# Fitting an antibody to a charged helical surface

How do you grip a surface crowded with both kinds of charge? On the helices at this site, lysines and an arginine mingle with glutamates and aspartates, with only a few hydrophobic side chains among them. A charge placed to attract one residue can easily repel its neighbor, and any polar group that gets buried must make up for the water it loses.

The target is the catalytic subunit of molybdopterin synthase from Methanobacteriales: MVIKIVEKDDEYYEIQDLVDSLKKDKKIDESGAIFTFEGFVRGTEKSNEGEKIVDKMILTTPNKEKAQKDLEKIAESVKIKYGIFRVAIIHFIGEFYTGDPLFLTAVLGPHRNETLDALKEVIERTKFDVEFKKEEISSTGTKIIMAGG

The starting binder is an antibody Fv: VH: DVQLQESGPSLVKPSQTLSLTCSVTGDSDTDNKWSWIRKFPGNRLEYMGYVYYDGSTFYNPSLKSRISITRDTSKNQYYLDLNSVTTEDTATYYCANLYRGYWGQGTLVTVSA VL: DIVLTQSPATLSVTPGNSVSLSCRASQSILDDLHWYQQKSHESPRLLIKYADNLFSGIPSRFSGSGSGTDFTLSINSVETEDFGMYFCQQDLSRLLTFGGGTKLEIK

Numbering runs sequentially along each chain, with no antibody scheme. Binder residues are marked heavy-chain or light-chain, and all others belong to the target. Every structure and outcome here is computed, not measured. Each mutant is compared with the template, the best design up to that point.

1. Would changing D to A at light-chain position 32 hurt the binder's grip on the target? No, it is predicted to improve it. This CDR-L1 aspartate hydrogen-bonds to S77, while alanine makes no lasting contact. Elsewhere, heavy-chain Y50 gains a hydrogen bond to D117, light-chain Y50 loses one to D129, and two like-charge pairings appear. The contacts give no clear explanation, but holding a carboxylate here may cost more than its hydrogen bond repays. This mutant becomes the template.

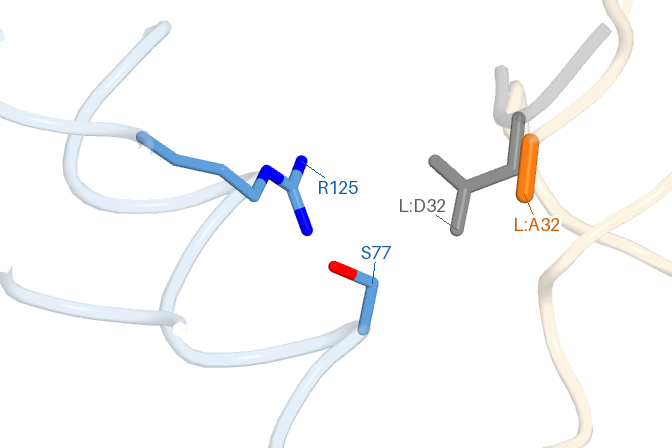
Light-chain D to A at position 32 near S77 and R125, with the old side chain gray, the new one orange and target residues blue. Dashes in these pictures mark polar contacts in a single prediction; a bond that most other predictions lack is treated as absent in the text.

2. What does D to N at light-chain position 91 do to affinity? It lowers the predicted affinity. The CDR-L3 aspartate holds K81 through a salt bridge and a backbone hydrogen bond. Asparagine still hydrogen-bonds to K81 and avoids the like charge of E121, but the salt bridge is apparently worth more than that relief.

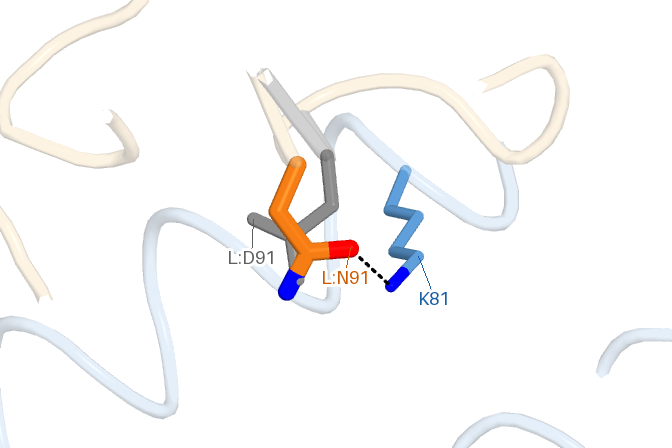
Light-chain D to N at position 91, with K81.

3. If we change L to K at light-chain position 92, should the binder improve? No, expect a decline. Leucine rests against S77 and I80, whereas lysine reaches only I80. A full positive charge is probably a poor match for this partly hydrophobic spot.

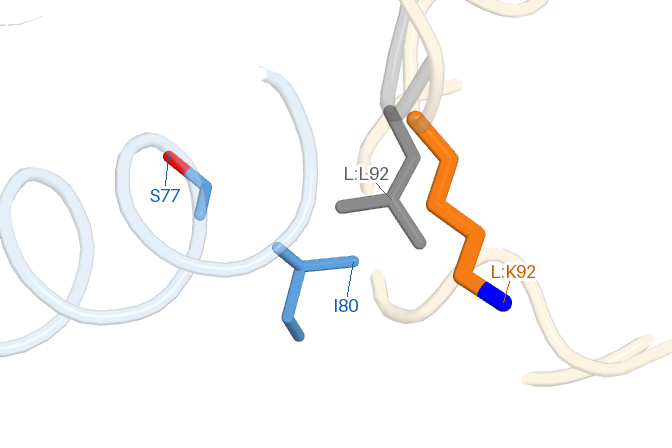
Light-chain L to K at position 92, with S77 and I80.

4. Could S to W at light-chain position 93 give a tighter hold? No, the modelled hold is far looser. Serine only grazes K81. Tryptophan finds I80, but the light-chain D91 salt bridge and the heavy-chain Y50 hydrogen bond both disappear. The bulky ring may disturb how CDR-L3 sits.

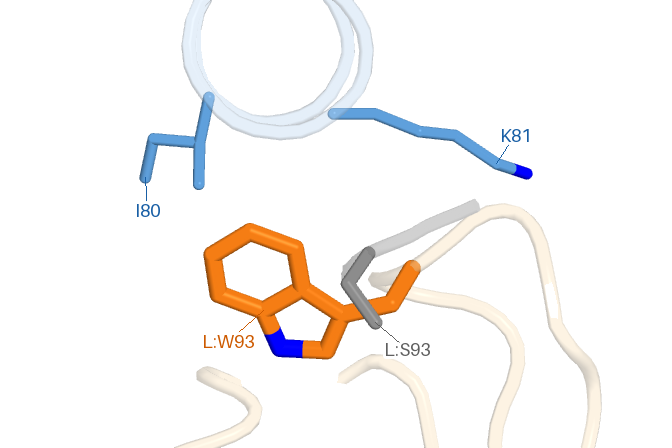
Light-chain S to W at position 93, with I80 and K81.

5. Would K to M at heavy-chain position 33 weaken the grip? No, binding is predicted to hold steady. This CDR-H1 lysine sits near the like charge of K81. Methionine removes that pairing without making a stable contact of its own, which suggests the repulsion costs little. The template keeps its lysine.

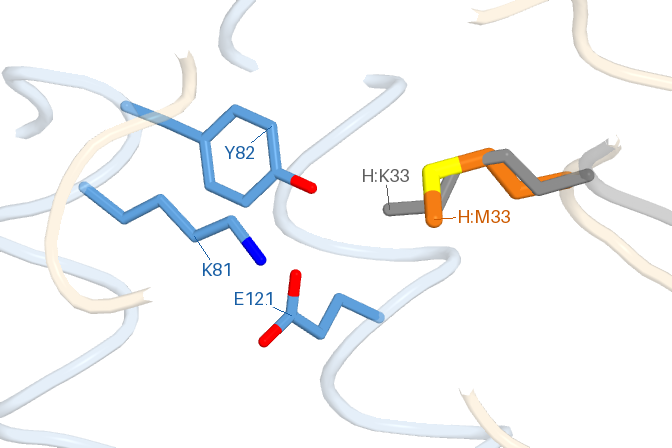
Heavy-chain K to M at position 33, with K81, Y82 and E121.

6. How does Y to E at heavy-chain position 52 affect affinity? Computed affinity hardly moves. The CDR-H2 tyrosine lies against D117 and K120. Glutamate forms a salt bridge with K120 but also brings its charge close to D117. Elsewhere, hydrogen bonds rearrange and light-chain D91 loses its salt bridge. Gains and losses seem to cancel, and the template stands.

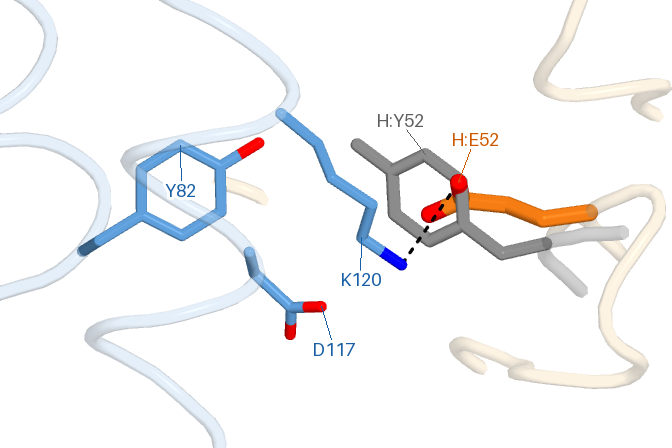
Heavy-chain Y to E at position 52, with Y82, D117 and K120.

7. If we introduce R to W at light-chain position 94, should we expect improvement? No, expect a steep decline. Arginine lies along K81 and Y82, contributing packing despite its charge. With tryptophan, the model cannot place the binder reliably, so there are no new contacts to interpret. The rigid ring may not fit where a flexible chain does.

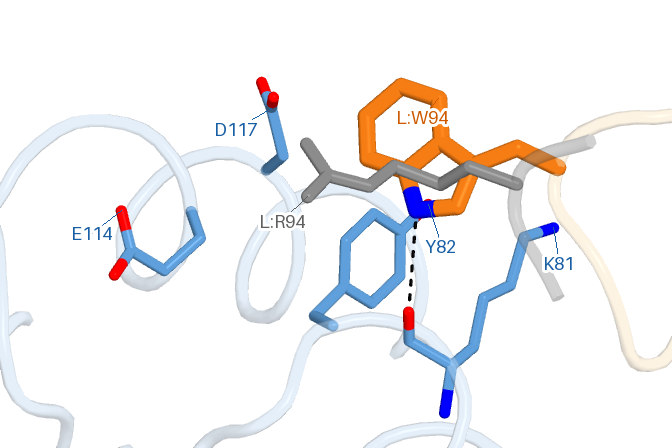
Light-chain R to W at position 94, with K81, Y82, E114 and D117.

8. Could N to F at heavy-chain position 32 tighten the hold? No, the predicted hold stays similar. Asparagine hydrogen-bonds to E124, while phenylalanine leans on E121 and E124. Heavy-chain K33 gains a hydrogen bond to Y82 as heavy-chain Y50 loses its bond to D117. It looks like an even trade, and the change is not kept.

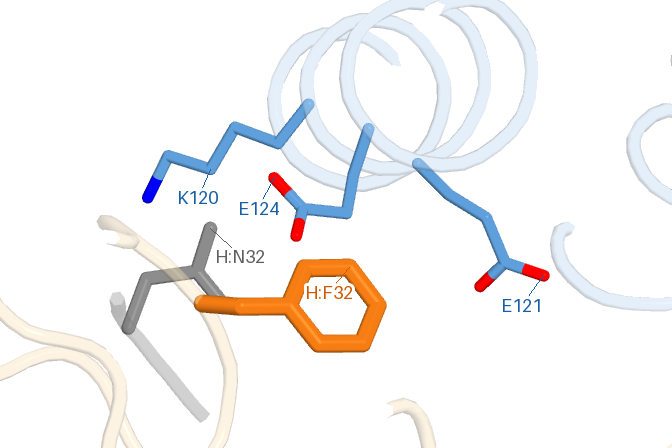
Heavy-chain N to F at position 32, with K120, E121 and E124.

9. Would L to P at light-chain position 30 hurt the grip? Yes, it is predicted to weaken binding greatly. Leucine covers E76 and S77. With proline, the contact moves to I80 and the whole binder shifts. Light-chain D31 and D52 find new salt bridges, but heavy-chain Y50 and D54 let go of D117 and K120. Proline's constrained backbone may reshape CDR-L1 at the expense of the wider fit.

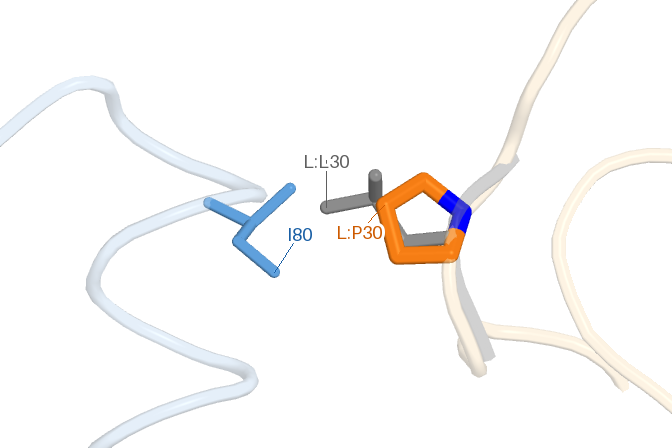
Light-chain L to P at position 30, with I80 and the old binder overlaid on the new pose.

10. What does D to E at heavy-chain position 54 do to affinity? Nothing meaningful, by the prediction. Both acids form a salt bridge with K120, and the longer glutamate also approaches the negative D117. Extra reach seems to offer nothing, so aspartate stays.

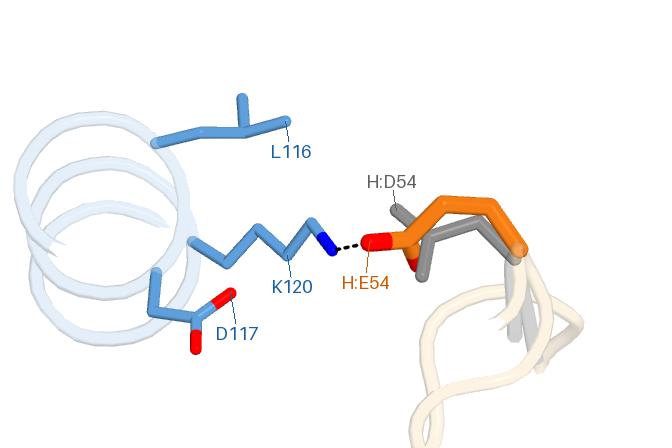
Heavy-chain D to E at position 54, with L116, D117 and K120.

11. With R to N at light-chain position 94, should the binder improve? No, expect a large decline. Asparagine only brushes K81 and Y82, where arginine packs against both, and the light-chain D91 salt bridge and heavy-chain Y50 hydrogen bond are lost. Together with the tryptophan mutant, this suggests a need for arginine's long, flexible shape, its charge, or both.

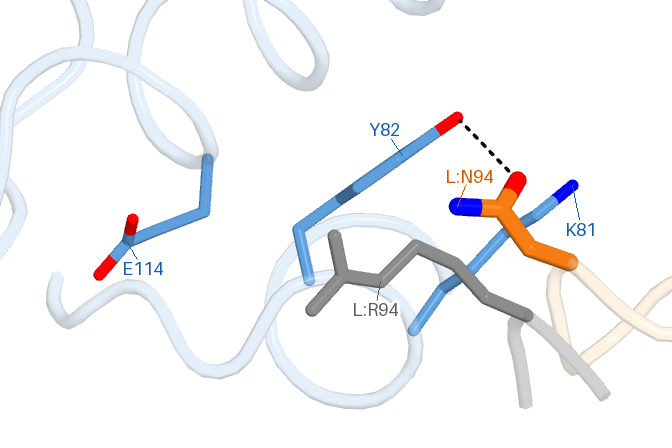
Light-chain R to N at position 94, with K81, Y82 and E114.

12. Could L to H at light-chain position 92 give a firmer hold? No, the modelled hold is about the same. Histidine keeps leucine's contact with I80 and drops S77, while light-chain D91 settles against K81. Lysine also dropped S77, so its decline more plausibly reflects charge, which histidine largely lacks. Leucine remains in the template.

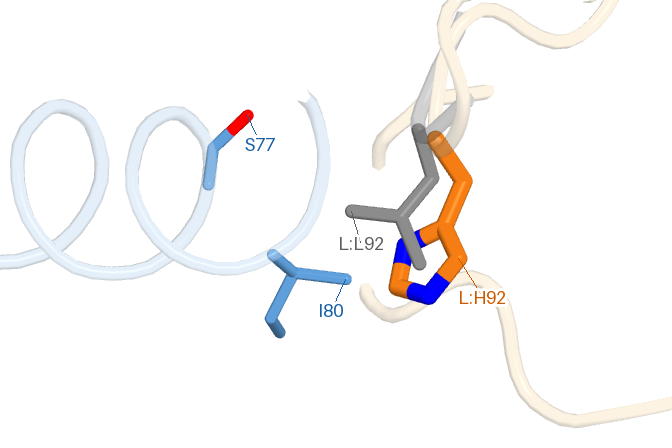
Light-chain L to H at position 92, with S77 and I80.

13. Would N to D at light-chain position 53 loosen the grip? Yes, predicted binding weakens. This CDR-L2 asparagine makes only glancing contact with K66. Aspartate forms no salt bridge with that lysine and instead ends up near D70, where repulsion probably explains the loss.

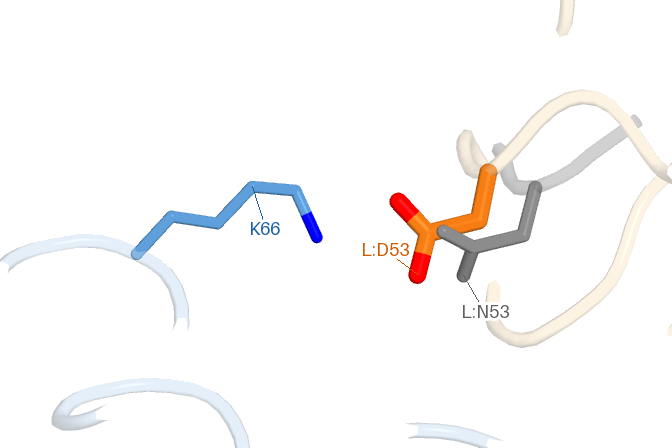
Light-chain N to D at position 53, with K66.

14. How does Y to D at light-chain position 50 affect affinity? It sharply lowers the computed affinity. Tyrosine both hydrogen-bonds to R125 and packs against it. An acid might seem a natural partner for arginine, but the short aspartate makes neither contact and sits near D129. Lost packing and added repulsion likely compound each other.

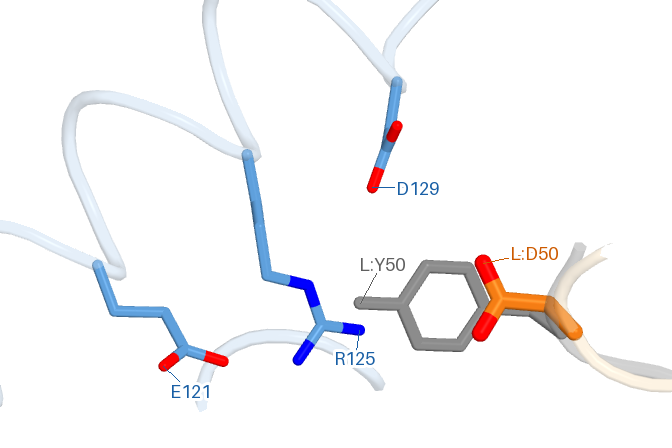
Light-chain Y to D at position 50, with E121, R125 and D129.

15. If we change Y to H at heavy-chain position 99, should the binder improve? Yes, improvement is expected. The CDR-H3 tyrosine hydrogen-bonds to D129 and the backbone of E124 and R125, packing against all three and F128. Histidine gives up F128 and the R125 hydrogen bond, but still touches the other three residues and hydrogen-bonds to E124 and D129. A compact ring with two nitrogens may sit better between these acids. This mutant becomes the template.

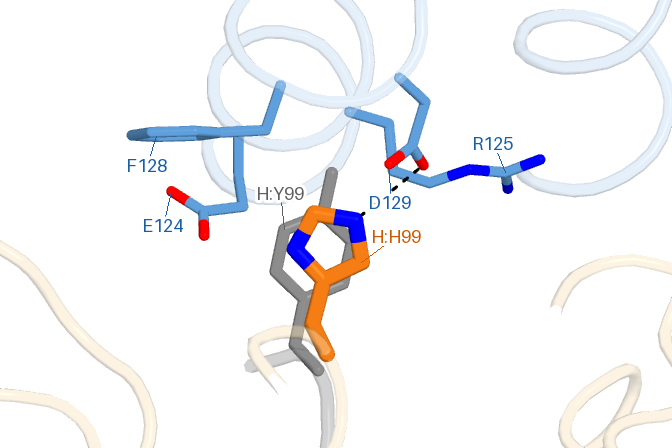
Heavy-chain Y to H at position 99, with E124, R125, F128 and D129.

The best design carries light-chain A32 and heavy-chain H99. It has a confidently modelled interface and is predicted to bind far better than the starting antibody.

Its sequence is: VH: DVQLQESGPSLVKPSQTLSLTCSVTGDSDTDNKWSWIRKFPGNRLEYMGYVYYDGSTFYNPSLKSRISITRDTSKNQYYLDLNSVTTEDTATYYCANLHRGYWGQGTLVTVSA VL: DIVLTQSPATLSVTPGNSVSLSCRASQSILDALHWYQQKSHESPRLLIKYADNLFSGIPSRFSGSGSGTDFTLSINSVETEDFGMYFCQQDLSRLLTFGGGTKLEIK

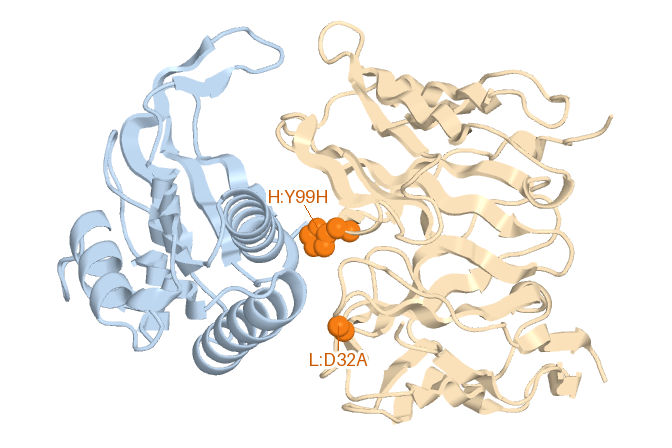
The final complex, with the target pale blue, the binder pale orange and the changed side chains as orange spheres.

What does this target want? The predictions favor a light chain that keeps Y50 against R125, an acid at 91 for K81, R94 along K81 and Y82, and L30 over E76 and S77. Light-chain position 92 accepts leucine or histidine against I80, and position 32 prefers small, neutral alanine to aspartate.

On the heavy chain, the predictions favor histidine at 99, between E124 and D129. Positions 32, 33, 52 and 54 tolerate the alternatives tried, with either acid at 54 pairing with K120. Salt bridges from heavy-chain R100 to E124, light-chain D31 to K73 and light-chain K49 to D129 also span the modelled interface, though their importance is untested.

The changes to avoid, by these predictions, are all on the light chain: tryptophan at 93 or 94, asparagine at 91 or 94, proline at 30, lysine at 92, and aspartate at 50 or 53. Before adding a charge to meet one target residue, check which charges lie next to it.